Minibinder design against UPF0102 protein SAMN02745129_3518

Target sequence, from Pseudomonadota: MTRARGDWAEQRACDFLQAQGLTPLARNVHCRFGEVDLVMQASNQLVFVEVKYRRSGGFGGASAAVTPAKQQKLRLAAQWYLQQHGWEDRPCRFDVVAMTGEHIDWIENAF

Starting binder, 69 residues: METNIERLERIFRENPDEFFLLELMPDGGEMLLTNAATGELVARFRFRSAAEREEFVAANRELRRKYGQ

Structure prediction before any mutation:
């Protein structure tokens, strides 16, 4: 996936989540331990979002599954983000937004 | 008896080449300290109250400055 196509998918996921009532806080959070596509807020809970995209749903569509290795990298990047903002004691969760063509599948508390 | 804050300080002092991350458990009563490079659980901190946890979090920020975390 090219950078421009990935940026577009992330923007679309962000727009979708905003329409659901979440507030965007950051995009493309990167540290030496991993990265997070979107950081959103739902009331007092921080929501770290993995965005997955496939152009069409043929075989396999966009899978909501996140490998254990990726889950660990997401958790580390999230905890790094919390520490940078002084939010270590705020509740958080991990969601997946899986997009196949025009379809969006939002999986709350994916892991 | 070593307090949660004393234990955290000892871990930072004894492991100057390691980087640690704190994670709040969903029930709010526990925080886990993890080695960032390996993902291994290093310590578990339990709290009797939100006030104790808040004090611990404030101490963590100060200790990280002190020990280069």
């Amino acid at each position: 996936m090219t950078r421009a196509r990935g940026d577009w998918a992330e923007q679309r996921a962000c727009d979708f989540l905003q329409a659901q009532g979440l507030t965007p806080l950051a995009r493309n959070v990167h540290c030496r331990f991993g990265e997070v596509d979107l950081v959103m807020q739902a009331s007092n809970q921080l929501v770290f979002v993995e965005v997955k995209y496939r152009r069409s749903g043929g075989f396999g569509g966009a899978s909501a599954a996140v490998t254990p290795a990726k889950q660990q990298k997401l958790r580390l990047a999230a905890q790094w983000y919390l520490q940078q903002h002084g939010w270590e004691d705020r509740p958080c969760r991990f969601d997946v937004v899986a997009m196949t063509g025009e379809h969006i599948d939002w999986i709350e508390n994916a892991f | 008896m070593e307090t949660n804050i004393e234990r955290l300080e000892r871990i930072f002092r004894e492991n100057p080449d390691e980087f640690f991350l704190l994670e709040l458990m969903p029930d709010g009563g526990e925080m886990l300290l993890t080695n960032a490079a390996t993902g291994e659980l290093v310590a578990r901190f339990r709290f009797r109250s939100a006030a104790e946890r808040e004090e611990f979090v404030a101490a963590n920020r100060e200790l990280r400055r002190k020990y280069g975390q």

The site on this UPF0102 protein includes a helical stretch of the target from Gln72 to Gln83, the loop from Gly86 to Pro91, and strand residues Cys92, Arg93 and Phe94. Target Arg32, Phe33, Gln45 and Asn109 complete it. All structures and effects on binding described here are computed, and none has been measured.

Each step modifies the incumbent, the best design so far, and is compared with it. Substitutions are always in the binder. The first incumbent is the starting design, which the model cannot place on the target with confidence.

Step 1. Phe19→Leu/Thr34→Ser gives a poorer predicted binder. Binder position 19, in a loop, exchanges an aromatic ring for a smaller aliphatic group, while position 34, on the second strand, loses a methyl and keeps its hydroxyl. Neither design has a reliable pose, so contacts cannot explain the result or apportion it between the substitutions. Both are discarded.

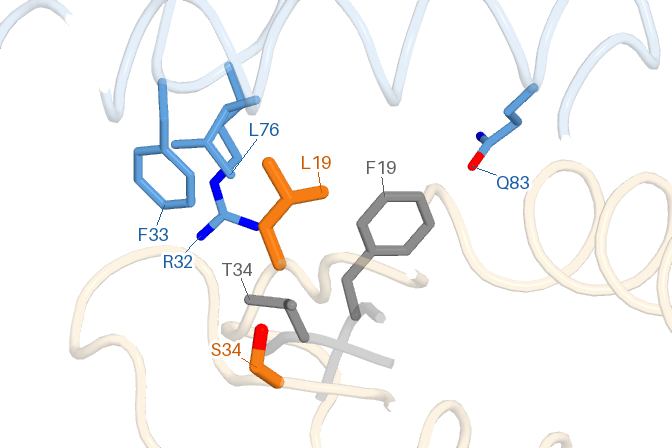
Phe19→Leu/Thr34→Ser near target Arg32, Phe33, Leu76 and Gln83, with old side chains in gray, new ones in orange and target residues in blue. In every panel, a dashed line is a polar contact in that particular model; the discussion ignores those that don't recur across predictions.

Step 2. With Glu23→Met, predicted binding is essentially unchanged. A carboxylate on the binder's first strand gives way to a flexible, nonpolar side chain. The placement on the target is uncertain before and after, so the result says little about what this position meets. The incumbent keeps Glu23.

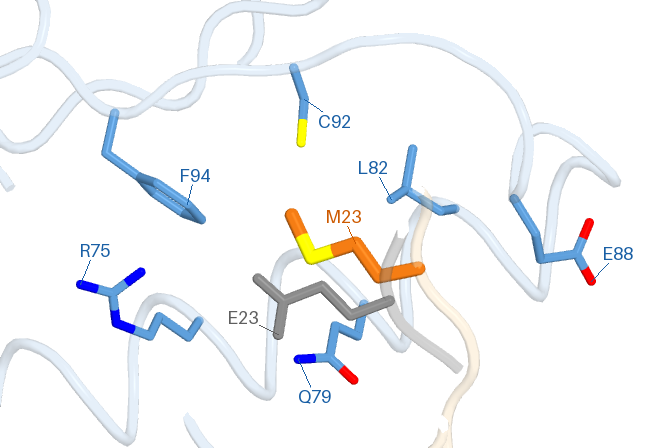
Glu23→Met with target Arg75, Gln79, Leu82, Glu88, Cys92 and Phe94.

Step 3. Phe19→Leu on its own reduces predicted binding. There is again no dependable pose to interpret. The leucine is enough to cause a decline, however, so the result of step 1 need not be blamed on the serine. Phe19 stays.

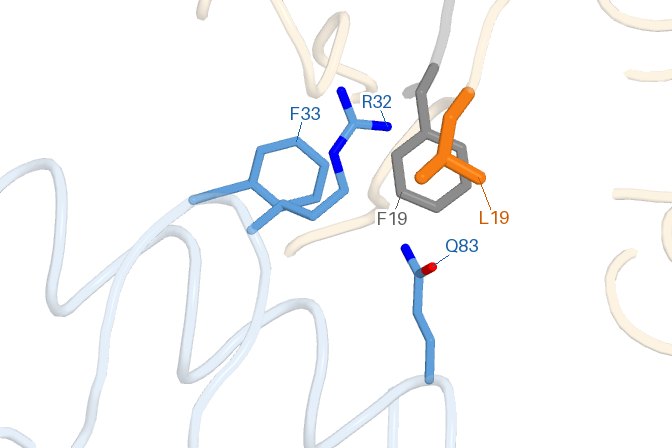
Phe19→Leu beside target Arg32, Phe33 and Gln83.

Step 4. Arg46→Leu leaves predicted binding about the same. The substitution removes a positive charge from the binder's third strand, and the leucine makes no consistent contact with the target. It is not carried forward.

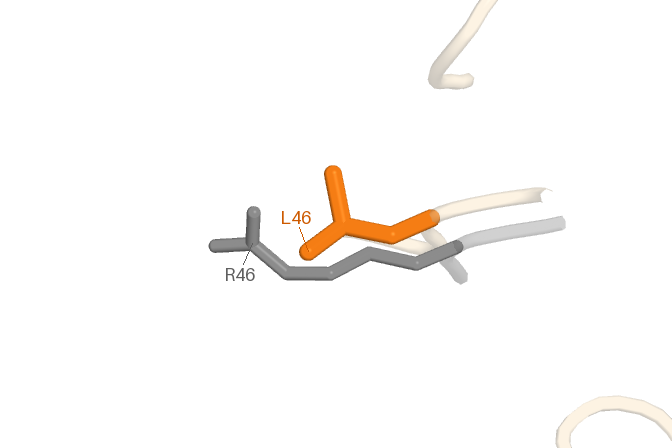
Arg46→Leu, with no target residue near enough to be drawn.

Step 5. Phe19→Val/Asn60→Tyr yields a better predicted binder. Contacts can now be read from the model. Val19 only grazes target Arg32 and Phe33, while Tyr60, on the binder's second helix, lies against target Gln83 and hydrogen-bonds to it. Tyrosine offers both a broad surface and a polar group, a reasonable match for a glutamine, and the compact valine may fit more easily at the interface's edge. Because the substitutions arrive together, neither can take the credit alone. Both enter the new incumbent.

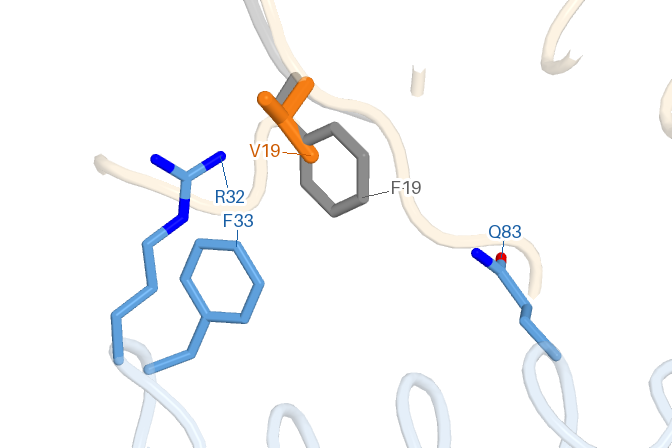
Phe19→Val with target Arg32, Phe33 and Gln83.

Step 6. Val19→Asp reduces predicted binding. The light contact with target Arg32 and Phe33 gives way to an uncertain pose. Aspartate might seem a natural partner for the arginine, but no such benefit appears. A charge may be unwelcome beside the phenylalanine ring, or the binder's loop may need valine to hold its shape. Val19 is retained.

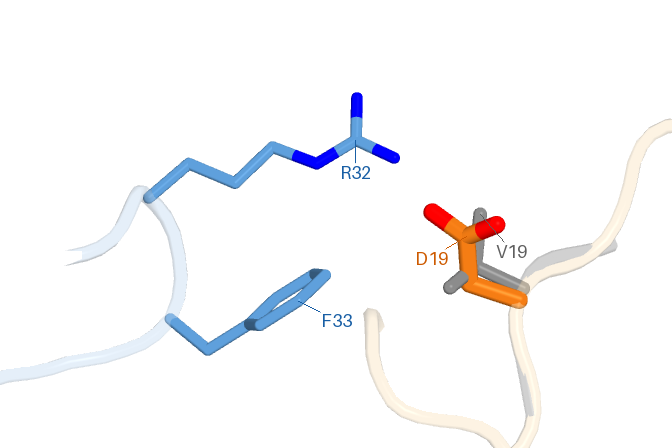
Val19→Asp, laid onto the earlier design's pose, beside target Arg32 and Phe33.

Step 7. The modelled interface deteriorates with Thr34→Ile/Arg64→Ala. In the incumbent, Thr34 just brushes target Leu76. Arg64, on the second helix, does much more: it rests on target Gln83, hydrogen-bonds to that residue's backbone and forms a salt bridge with target Glu88. The variant has no reliable placement. Alanine cannot supply the arginine's polar interactions, which is one plausible cause, but isoleucine also replaces a hydroxyl with nonpolar bulk, and the effects are not separated. Neither substitution is kept.

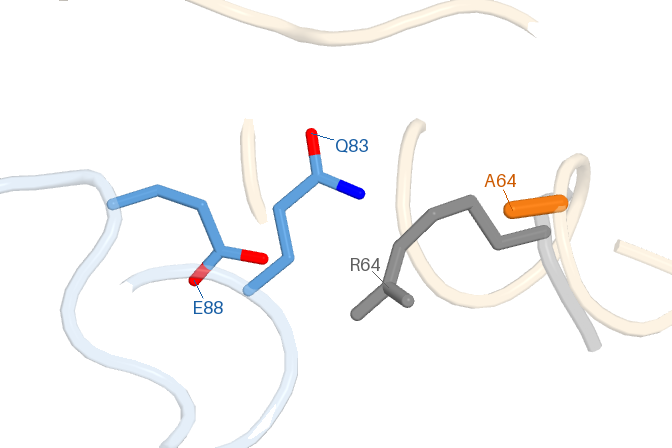
Arg64→Ala with target Gln83 and Glu88.

Step 8. Leu21→Ile makes a poorer predicted binder. Leu21, on the first strand, nestles against Leu76, Gln79, Trp80 and Gln83 of the target helix, and with isoleucine the pose becomes uncertain. The two side chains have the same size and similar hydrophobicity, but isoleucine branches closer to the backbone. This suggests that the patch selects for shape as well as nonpolar character. Leu21 stays.

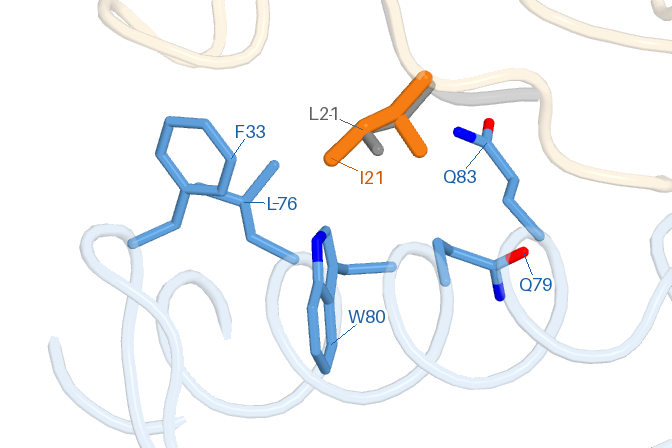
Leu21→Ile among target Phe33, Leu76, Gln79, Trp80 and Gln83.

Step 9. After Tyr60→Gln, predicted binding is reduced. Tyrosine both packs against target Gln83 and hydrogen-bonds to it, whereas the glutamine variant cannot be placed confidently. Glutamine can also form hydrogen bonds, so the ring's surface, reach or rigidity is probably what it fails to replace. The incumbent keeps Tyr60.

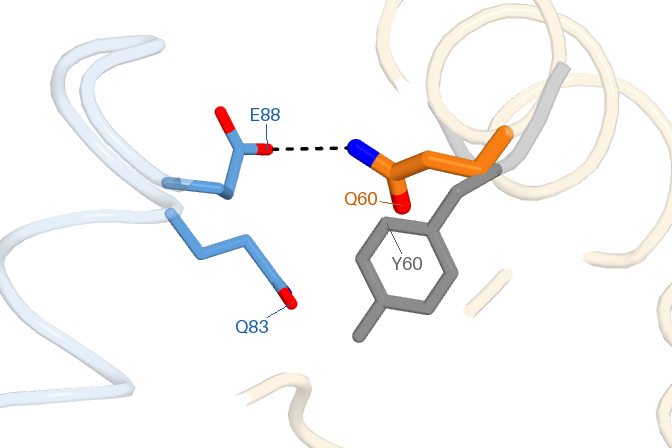
Tyr60→Gln next to target Gln83 and Glu88.

Step 10. Leu21→Arg is a far poorer predicted binder. No trustworthy pose remains. The substitution puts a long, charged side chain where leucine sits against target Leu76 and Trp80 and the neighboring glutamines. It probably adds the cost of burying a charge to a mismatch in shape, which would explain a larger decline than with isoleucine. It is rejected.

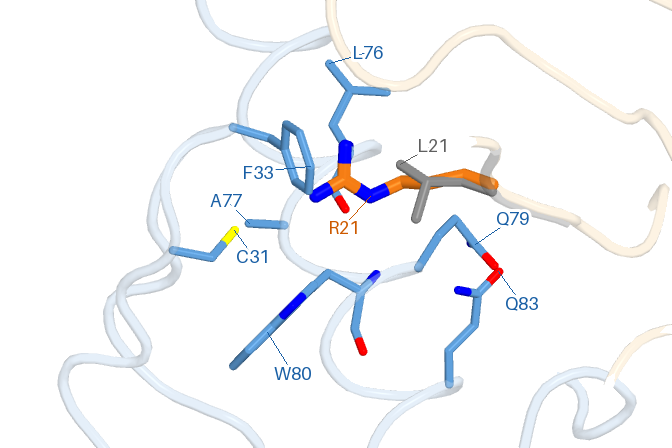
Leu21→Arg, laid onto the earlier design's pose, among target Cys31, Phe33, Leu76, Ala77, Gln79, Trp80 and Gln83.

Step 11. With Val19→Arg, the modelled interface deteriorates sharply. The model no longer settles on a placement. Arginine would bring bulk and positive charge close to target Arg32, so crowding and repulsion are both possible. Either charge has now done worse than valine here, even though valine itself hardly touches the target. Val19 stays.

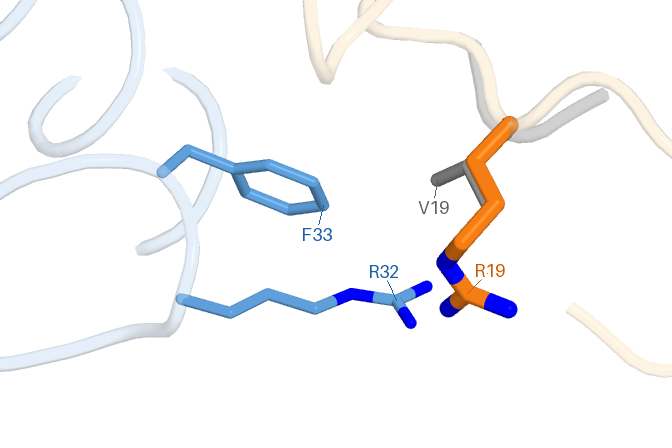
Val19→Arg, laid onto the earlier design's pose, near target Arg32 and Phe33.

Step 12. Glu23→Asp reduces predicted binding. In the incumbent, Glu23 forms a salt bridge with target Arg75 and lies along target Gln79, while the aspartate variant has no dependable pose. The charge is preserved but the side chain is one methylene shorter, so reach and packing surface seem to matter at this strand position. The substitution is dropped.

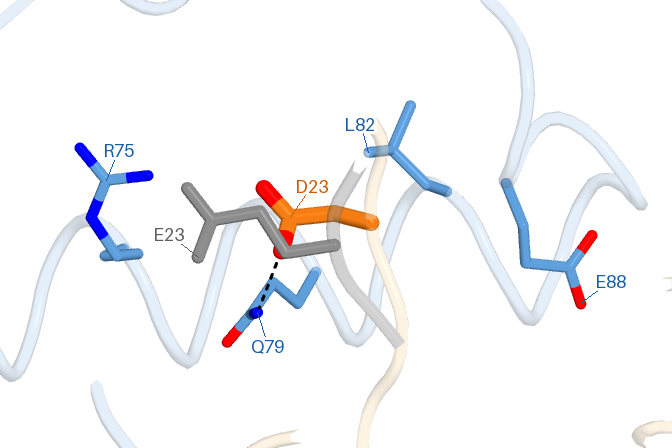
Glu23→Asp with target Arg75, Gln79, Leu82 and Glu88.

Step 13. Arg61→His gives a poorer predicted binder. Arg61 extends from the second helix to the target loop, where it packs against Gly86 and Glu88, hydrogen-bonds to the Gly86 backbone and forms a salt bridge with Glu88. With histidine the placement is unreliable. Shorter and mostly uncharged at neutral pH, histidine is unlikely to serve both the backbone carbonyl and the carboxylate. Arg61 is retained.

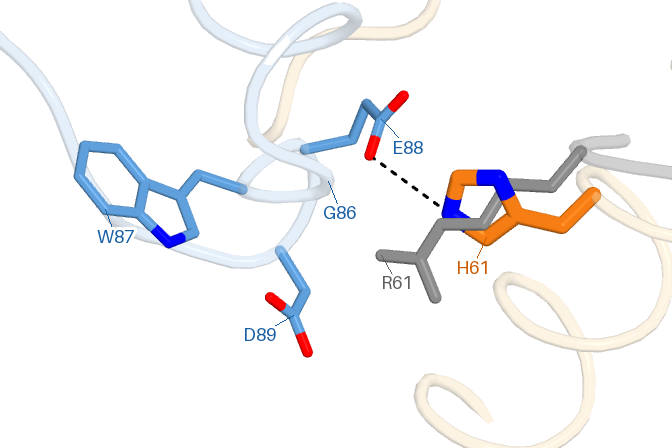
Arg61→His facing target Gly86, Trp87, Glu88 and Asp89.

Step 14. Glu23→Met, made on the current incumbent, greatly improves predicted binding. The salt bridge with target Arg75 goes, but methionine keeps the contact with Gln79 and reaches target Cys92 and Phe94. A flexible, nonpolar side chain appears to suit that surface better than a carboxylate does.

The surrounding contacts shift too. Binder Leu21 gains a backbone hydrogen bond to target Gln79, Leu22 meets Glu88, and Leu24 meets Arg90. In exchange, Leu21 leaves target Leu76, and both Tyr60 and the Leu22 backbone lose their hydrogen bonds to Gln83. The same substitution made no real difference in step 2, before Val19 and Tyr60 were present, so it probably pays off only once the binder is suitably seated. Met23 joins the incumbent.

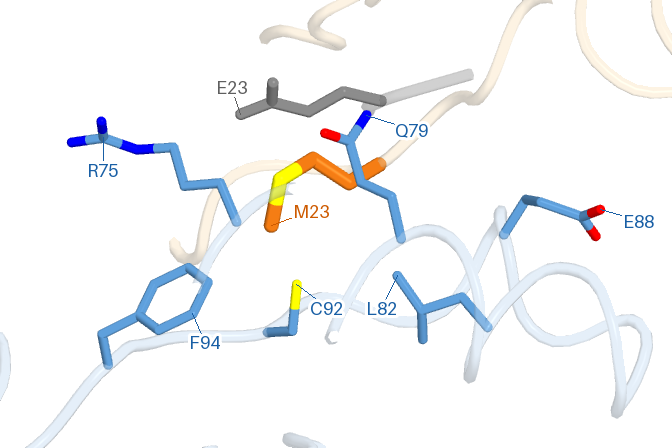
Glu23→Met among target Arg75, Gln79, Leu82, Glu88, Cys92 and Phe94.

Step 15. The modelled interface improves with Glu18→Gly. Neither residue at this loop position contacts the target consistently, and elsewhere a backbone hydrogen bond from binder Thr38 to target Gln72 is lost, so the contacts do not explain the gain. Glycine might let the loop leading into the first strand take a more comfortable conformation. Gly18 is carried forward.

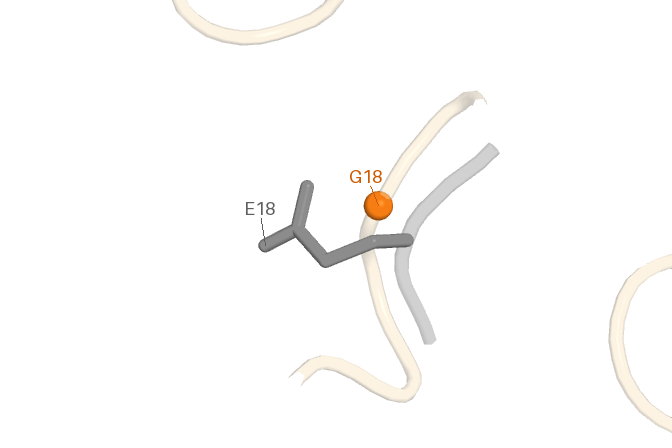
Glu18→Gly, with no target residue within drawing range.

Step 16. Predicted binding is effectively unchanged by Val57→Ile. Valine, on the second helix, packs against target Asp89, and the longer isoleucine also reaches Glu88. Extra nonpolar contact with these acidic loop residues seems to be worth little. The incumbent keeps Val57.

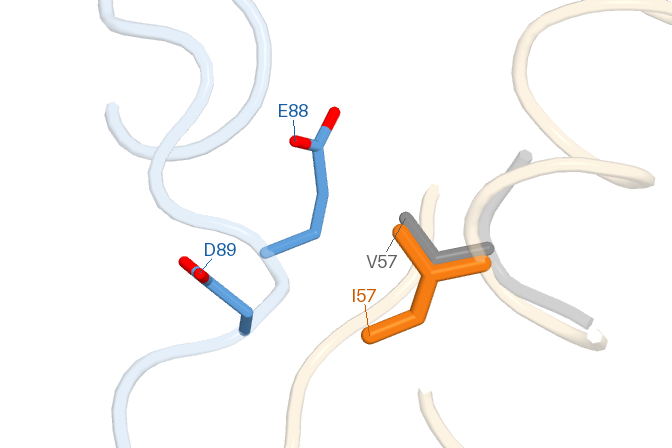
Val57→Ile beside target Glu88 and Asp89.

Step 17. Val19→Asp/Met23→Glu produces a much poorer predicted binder. The variant cannot be placed with confidence. It gives up both the methionine's packing against target Gln79, Cys92 and Phe94 and the valine's slight contact with Arg32 and Phe33. Steps 6 and 14 each favored the nonpolar residue over the acidic one, so both substitutions probably contribute, in unknown proportions. Both are discarded.

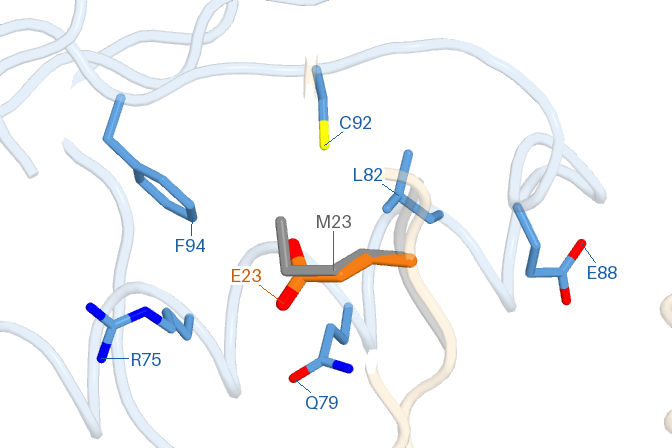
Met23→Glu, laid onto the earlier design's pose, with target Arg75, Gln79, Leu82, Glu88, Cys92 and Phe94.

Step 18. Thr34→Ser improves predicted binding. By this stage Thr34 packs against target Leu76 and hydrogen-bonds to Gln79. Serine keeps the hydrogen bond and gives up the packing. The hydroxyl therefore appears to be the useful part, and removing the methyl may ease the fit against the target helix. In step 1 this substitution came with the unfavorable Leu19, in a design with no settled pose. Here it stands alone and is kept.

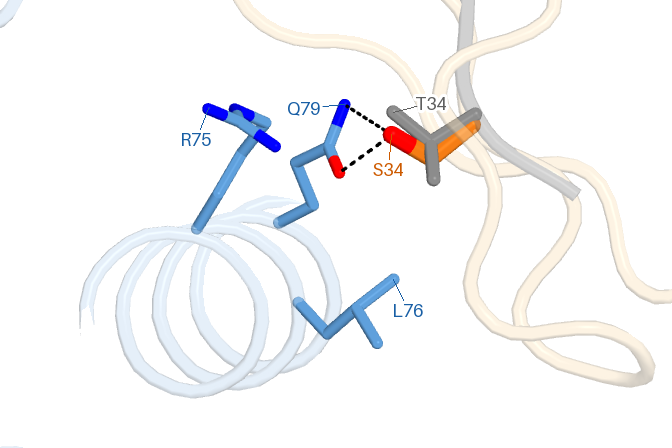
Thr34→Ser with target Arg75, Leu76 and Gln79.

The best design overall carries Glu18→Gly/Phe19→Val/Glu23→Met/Thr34→Ser/Asn60→Tyr. It is a far better predicted binder than the starting design, and its interface is modelled with confidence.

Final sequence: METNIERLERIFRENPDGVFLLMLMPDGGEMLLSNAATGELVARFRFRSAAEREEFVAAYRELRRKYGQ

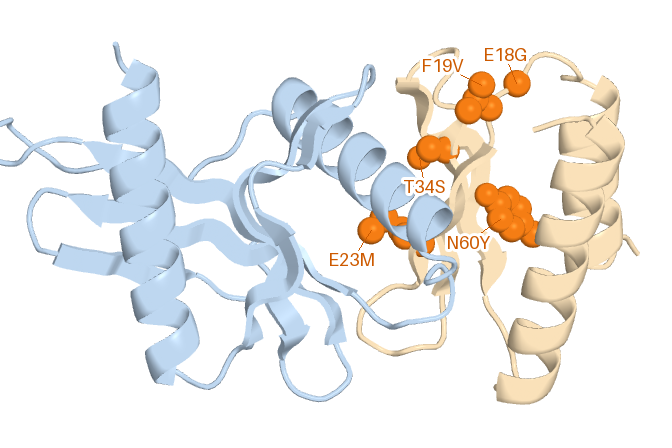
The final complex, with the target in pale blue, the binder in pale orange and the side chains that differ from the start as orange spheres.

For this target, the predictions favor a binder strand that presents well-fitted nonpolar side chains. Leucine at binder position 21 packs against target Gln79, Trp80 and Gln83, and methionine at 23 lies against Arg75, Gln79, Cys92 and Phe94. Binder Leu24 covers target Asp89, Arg90 and Pro91 and makes a backbone-to-backbone hydrogen bond with Cys92, while Pro26 packs against Cys92 and Arg93, although neither position was varied. Target Gln79 is a focus of hydrogen bonding, engaging the backbones of binder Leu21 and Leu32 as well as position 34, where a small hydroxyl side chain is preferred.

On the binder's second helix, the predictions favor an aromatic tyrosine at 60, which ends up against target Glu88, and a long, positive arginine at 61 for Glu88 and the Gly86 backbone. Arg64 packs against target Gln83, but its contribution was never isolated. In the loop before the first strand, glycine at 18 and a compact, uncharged valine at 19 fare best despite making little or no contact.

The predictions argue against a charge at 19, isoleucine or arginine at 21, acidic residues at 23, glutamine at 60 and histidine at 61. Extra contact is not reliably a benefit: a larger side chain at 57 gains nothing, while giving up a salt bridge at 23 and some packing at 34 both improve the modelled interface.